A nanobody interface on a Roadblock/LAMTOR2 domain

An exposed helical methionine lies at the centre of the site considered here, flanked by isoleucines, with strands and an acidic loop nearby. It belongs to a Roadblock/LAMTOR2 domain-containing protein from Rotaria sp. Silwood1. All structures and binding outcomes below are computed predictions, not experimental measurements.

The target sequence is: MLKPKALSEVLAQVTNGGIQSTVLLTRDGALLAYSGFEAKDAKIIAAMASSIFAAHQRVRQTPGSALPHSIVGSGDLNMILLDAEEGKMAIASVATQLVCMVAKTNVQLGMLKAKMDALSSYLQEPLRQVSQSNN

The starting nanobody is: QVQLVESGGGLVQAGGSLRLSCTASGRSDSIRAMAWFRQAPGKEREFLATVLFSLGMKYYMDSVKGRFTISRDKGKNTVYLQMDSLKPEDTAVYYCTAVDEDDDDEMYWGQGTQVTVSS

Computed backbone of the complex, before any changes:
């Protein structure tokens, strides 16, 4: 069973190379683990990331509708990529949870996506176990 | 409780500009981030821009980056959305949202303001 401290250590392994913070959160925005920024900022990022993801996860088939280029995936939302003056943000689903990465502007979006994919692959089974024990 | 009031919506010609504002009241001193979303007729709600107060970081959805600018009035819980180079596709109800430190799992939502961009 993976504890919050152990999750934070896993997140720390990817919080480098321009990745400023990595945050694990529930779909409702509750902070589960984090690395990089302080807890107070990680909680705000978690709440905002969950709201952004929720707004786009309910995409319904509407004839002629197009998703913004920031949206990765179709039907089932997999990842949102945000590009900004001060950096980049990625939000992805892993098992029943969400992961958010905040990166500096010089991190290429392709690299950010690759790091998120790698982390998501690693976390899939541990998060499945946590979800089953969260009653 | 936090209450959000948007203003500045209206009718504008394509290529024009509008500036939306959103003011938080009530227990607004614990707000730590604010954002703009919109919902066009027949579409799902979409995220546009956010500002994270303590970090000073701003993020934009790719569809509006370079055309929309979010800003915050220092010393007040007021944010703005400057919308330039408006297109008919920007026609929507625009919602202001806020994240409060004390209600960490909830976002507050304003009533929305209509923006209509005519060709």
């Amino acid at each position: 069973m993976l504890k919050p401290k152990a999750l934070s250590e896993v997140l720390a392994q990817v919080t480098n190379g321009g990745i400023q913070s990595t945050v694990l959160l529930t779909r409702d925005g509750a902070l589960l683990a984090y690395s990089g920024f302080e807890a107070k900022d990680a909680k705000i990022i978690a709440a905002m990331a969950s709201s952004i993801f929720a707004a786009h996860q309910r995409v319904r088939q509407t004839p002629g509708s197009a998703l913004p280029h920031s949206i990765v995936g179709s039907g089932d939302l997999n990842m949102i990529l945000l590009d900004a003056e001060e950096g980049k943000m990625a939000i992805a689903s892993v098992a029943t949870q969400l992961v958010c990465m905040v990166a500096k502007t010089n991190v290429q979006l392709g690299m950010l996506k690759a790091k998120m994919d790698a982390l998501s692959s690693y976390l899939q089974e541990p998060l499945r176990q946590v979800s089953q024990s969260n009653n | 409780q936090v209450q959000l009031v948007e203003s500045g919506g209206g009718l504008v010609q394509a290529g024009g500009s509008l500036r939306l504002s959103c003011t938080a009241s009530g227990r607004s001193d614990s707000i730590r981030a604010m954002a703009w979303f919109r919902q066009a007729p027949g579409k799902e709600r979409e995220f546009l821009a956010t500002v994270l107060f303590s970090l000073g970081m701003k993020y934009y959805m790719d569809s509006v980056k370079g055309r929309f600018t979010i800003s915050r009035d220092k010393g007040k819980n007021t944010v703005y959305l400057q919308m330039d180079s408006l297109k008919p596709e920007d026609t929507a109800v625009y919602y202001c949202t806020a994240v409060d430190e004390d209600d960490d799992d909830e976002m507050y939502w304003g009533q929305g303001t209509q923006v209509t961009v005519s060709s």

Numbering is sequential along each chain and follows no antibody scheme. The methionine is the target's Met48, met by the binder's Ala35, Thr50 and Met107. Each variant makes one change to the incumbent, the best design so far, and is compared with it.

The binder bearing valine 99 to isoleucine, in CDR3, is predicted to bind about as well as the incumbent. Valine touches the target's Ile44 and Ala47, while isoleucine touches Ala47 and Met48. One nonpolar contact appears simply to replace another, and valine stays.

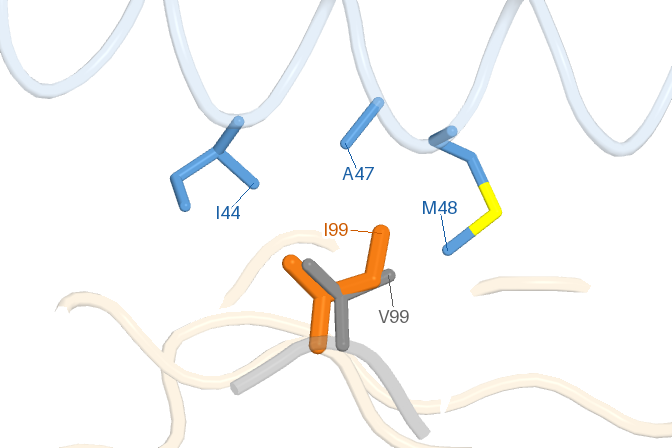
Valine 99 to isoleucine beside the target's Ile44, Ala47 and Met48, with the old side chain gray, the new orange and target residues blue. The close-ups each come from a single predicted structure, whose polar contacts are dashed; only those that persist from model to model count as bonds in the text.

Changing tyrosine 59 to asparagine, in CDR2, places predicted binding far below the incumbent's. Tyrosine rests on the target's strand residues Ala84, Lys88 and Met89, whereas the variant cannot be positioned reliably. A short amide probably cannot cover that surface, and tyrosine is retained.

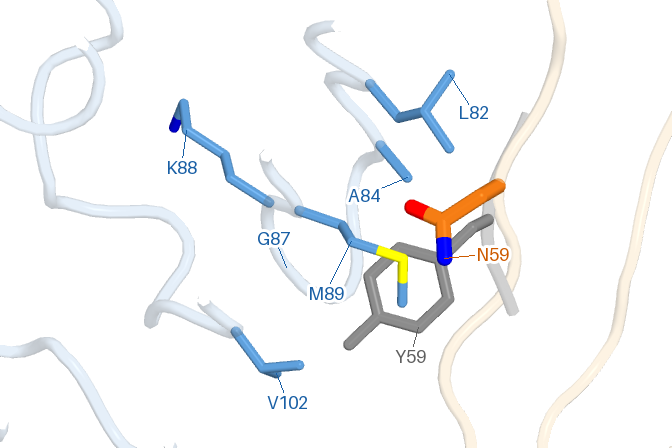
Tyrosine 59 to asparagine, with target residues including Ala84, Lys88 and Met89.

With leucine 52 to arginine, in CDR2, much predicted affinity is lost. Leucine only grazes the target's Ile44 and Ile45, and arginine leaves the binding orientation uncertain. A charge among these nonpolar residues is plausibly costly, so leucine remains.

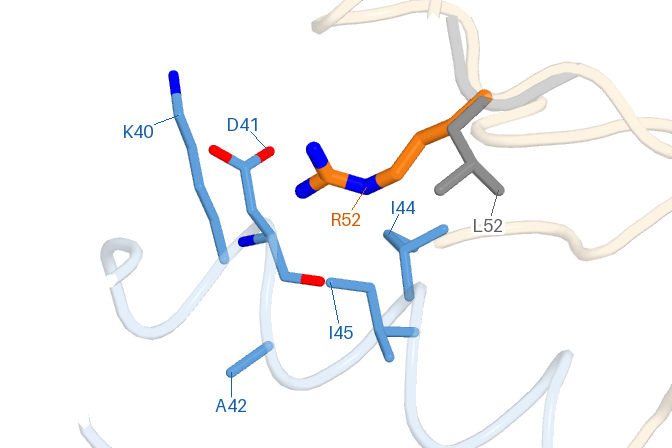
Leucine 52 to arginine, laid onto the earlier design's pose, with the target's Lys40, Asp41, Ala42, Ile44 and Ile45.

The expected effect of aspartate 105 to valine, in CDR3, is beneficial. Aspartate contacts the target's Ala30; valine instead brushes Lys43 and Ala47, and the binder's Glu44 gains a salt bridge to the target's Arg60. Removing a charge beside the helix may help, though such light contact explains little. This variant becomes the incumbent.

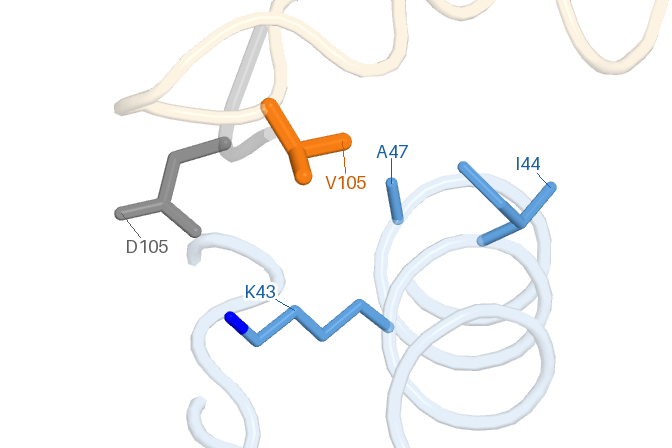
Aspartate 105 to valine, with the old binder laid onto the new pose beside the target's Lys43, Ile44 and Ala47.

Should the binder carry aspartate 100 to phenylalanine, in CDR3, its modelled affinity falls sharply. Aspartate grazes the target's Ile44, but the ring finds no stable partner. The binder's Arg32 now meets the target's Asp41 and the like-charged Lys40, while the binder's Ala35 and Thr50 lose the target's Met48 and the bridge to Arg60 disappears. Aspartate may support the loop's shape, and it is kept.

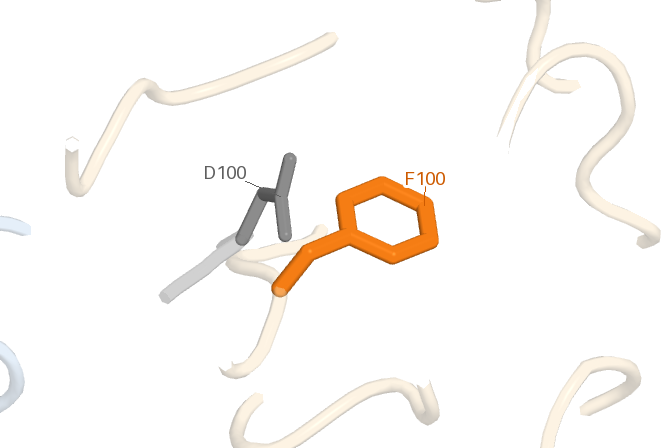
Aspartate 100 to phenylalanine, with no target residue close enough to be drawn.

Against the incumbent, the leucine 52 to phenylalanine variant is predicted to be the stronger binder. Leucine here just reaches the target's Ile45, while phenylalanine lies against Ile44, Ile45, Met48 and Met89, spanning helix and strand. Read alongside the arginine result, this suggests a hydrophobic hollow that leucine underfills. Framework contacts with the target's Arg58, His69 and Ser70 also appear, and the change is carried forward.

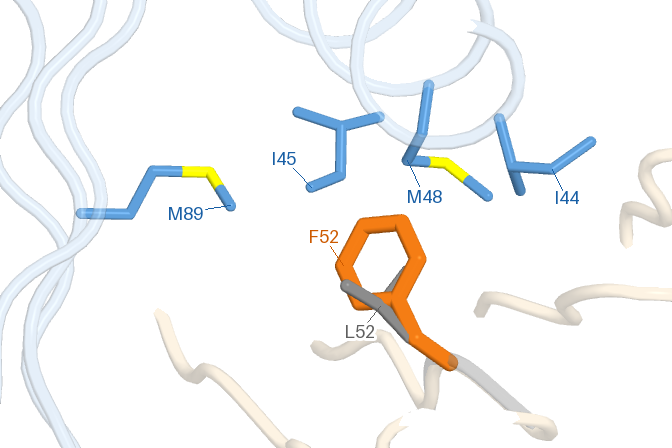
Leucine 52 to phenylalanine among the target's Ile44, Ile45, Met48 and Met89.

The binder with methionine 34 to glutamate, in CDR1, is expected to bind roughly as well as the incumbent. Both residues make only marginal contact with the target's Met48, so this side chain probably contributes little to the interface. Methionine stays.

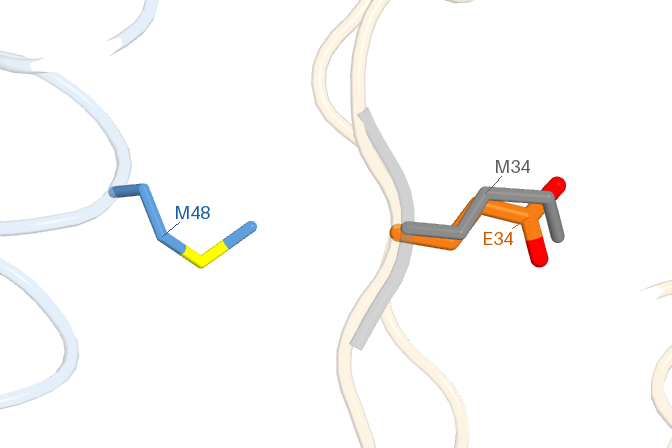
Methionine 34 to glutamate near the target's Met48.

Prediction places arginine 32 to valine, in CDR1, below the incumbent. Both residues contact the target's Ile44, but the binder's Glu101 and Val105 now lose their hold on it. Arginine's length or charge may help to position the acidic CDR3, and it is retained.

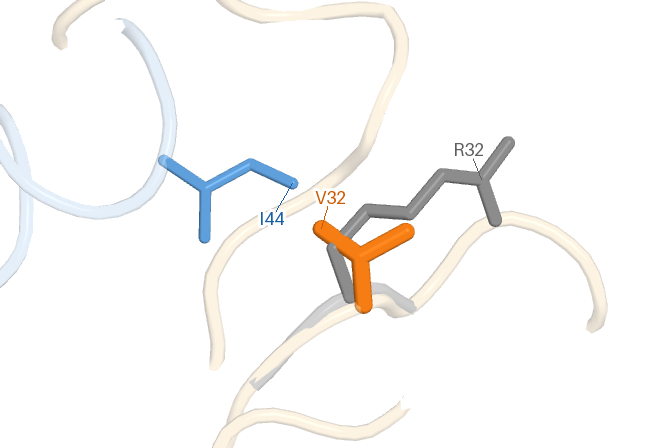
Arginine 32 to valine beside the target's Ile44.

With serine 54 to threonine, in CDR2, predicted affinity is essentially neither gained nor lost. Serine's hydrogen bond to the target's Asp41 gives way to a glancing contact, suggesting that the bond is dispensable. The incumbent stands.

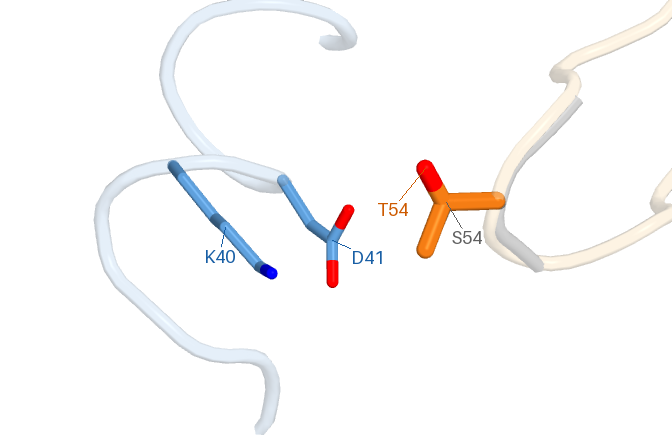
Serine 54 to threonine near the target's Lys40 and Asp41.

Little effect on affinity is expected from arginine 32 to lysine. Lysine preserves the contact with the target's Ile44, without the losses seen for valine. A long, positive side chain seems sufficient here, but with nothing gained, arginine remains.

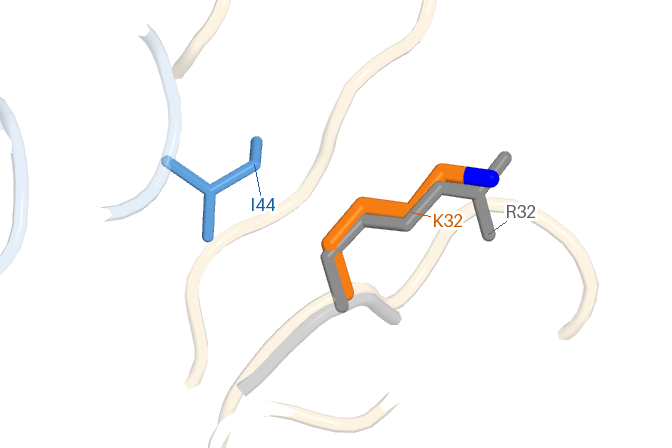
Arginine 32 to lysine beside the target's Ile44.

Should the binder carry threonine 50 to valine, in CDR2, its predicted affinity holds about steady. These similarly shaped residues both rest on the target's Met48, so shape probably matters more than the hydroxyl. The binder's Asp62 loses hydrogen bonds to the target's Ser70 at no evident cost, and threonine stays.

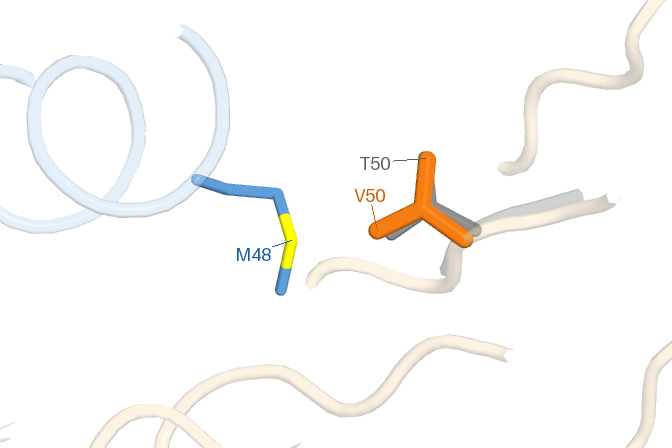
Threonine 50 to valine against the target's Met48.

The alanine 33 to leucine variant, in CDR1, is modelled as a much weaker binder than the incumbent. Alanine lightly touches the target's Ile44 and Met48; with leucine, no dependable arrangement of the complex emerges. There is probably no room for the larger side chain, and alanine is kept.

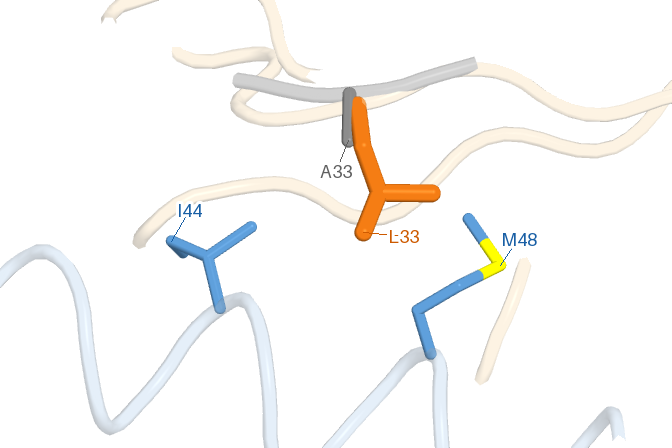
Alanine 33 to leucine, laid onto the earlier design's pose, with the target's Ile44 and Met48.

The binder bearing tyrosine 59 to aspartate is predicted to bind less well than the incumbent. Of tyrosine's partners on the target, Leu82, Lys88 and Met89, aspartate retains only Leu82. As with asparagine, a short side chain seems to leave the strands uncovered, and the change is discarded.

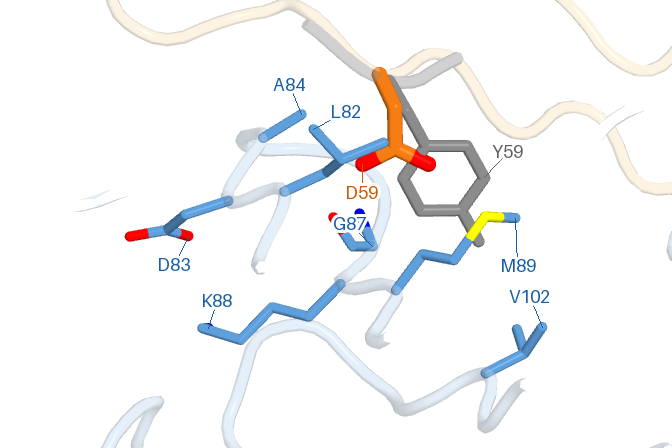
Tyrosine 59 to aspartate, with target residues including Leu82, Lys88 and Met89.

The computed binding of leucine 55 to arginine, in CDR2, is about level with the incumbent's. Leucine lies against the target's Phe37 and Asp41; arginine keeps the first and forms a salt bridge with the second. Contacts lost elsewhere with the target's Ser70 and Ile44 may offset the bridge. Leucine remains.

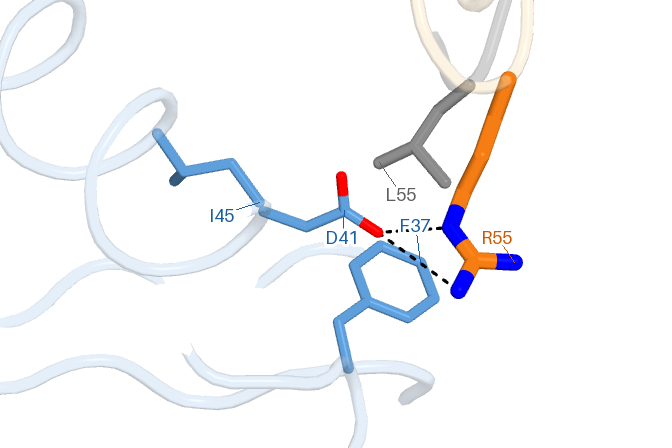
Leucine 55 to arginine near the target's Phe37, Asp41 and Ile45.

As a result of tyrosine 59 to arginine, predicted affinity is gained. Arginine keeps tyrosine's contacts with the target's Leu82, Lys88 and Met89, adds Asp83 and Gly87, forms a salt bridge with Glu86 and hydrogen-bonds to the Lys88 backbone. It appears to supply the reach that asparagine and aspartate lack, with a charge suited to the acidic surroundings. The binder's Ser54 also gains a hydrogen bond to the target's Lys40. This variant becomes the incumbent.

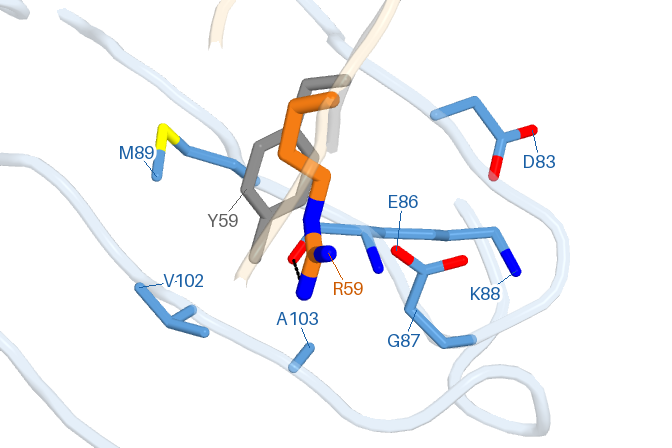
Tyrosine 59 to arginine, with target residues including Asp83, Glu86, Lys88 and Met89.

The expected effect of leucine 55 to histidine is detrimental. Histidine keeps leucine's contacts with the target's Phe37 and Asp41 and adds a hydrogen bond to Asp41. However, the binder's Ser54, Arg59 and Glu44 lose the target's Lys40, Asp83 and Arg58, respectively. The rigid ring may disturb its neighbours more than leucine or arginine does, and leucine is retained.

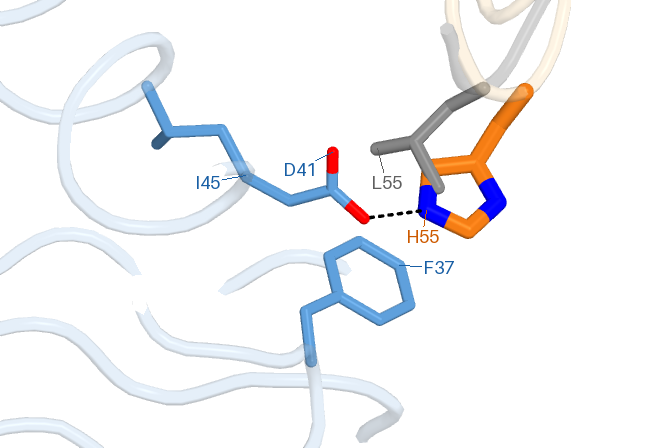
Leucine 55 to histidine near the target's Phe37, Asp41 and Ile45.

Should the binder carry serine 54 to asparagine, its predicted affinity is about unchanged. Serine hydrogen-bonds to the target's Lys40 and Asp41, and asparagine to Asp41 alone. As with threonine, the precise bonding seems unimportant, and serine stays.

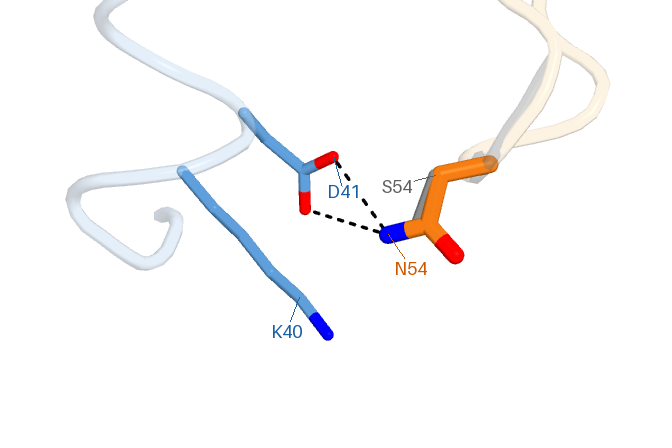
Serine 54 to asparagine near the target's Lys40 and Asp41.

The best design overall combines aspartate 105 to valine, leucine 52 to phenylalanine and tyrosine 59 to arginine. It is predicted to bind far better than the starting nanobody, through a confidently modelled interface.

Its sequence is: QVQLVESGGGLVQAGGSLRLSCTASGRSDSIRAMAWFRQAPGKEREFLATVFFSLGMKRYMDSVKGRFTISRDKGKNTVYLQMDSLKPEDTAVYYCTAVDEDDDVEMYWGQGTQVTVSS

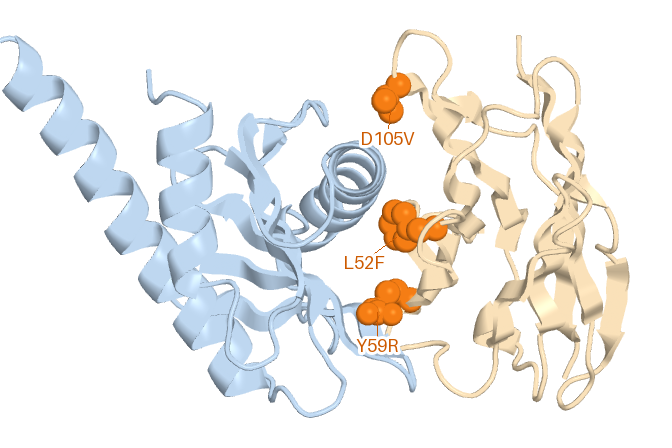
The whole final complex, with the target pale blue, the binder pale orange and the side chains that differ from the start as orange spheres.

The predictions favor a binder that covers the target's nonpolar patch of Ile44, Ile45, Met48 and Met89, with an aromatic ring at binder position 52, and that reaches across the strands to the target's Glu86 with arginine at position 59. They also favor a long, positive side chain at binder position 32, a small one at 33, aspartate over phenylalanine at 100 and valine over aspartate at 105. Binder positions 34, 50, 54 and 99 tolerate the alternatives tried, and 55 accepts leucine or arginine; extra polar bonds to the target's Asp41 bring no predicted benefit. The binder features to avoid are arginine at 52, short polar residues at 59, added bulk at 33 or 100, valine at 32 and histidine at 55.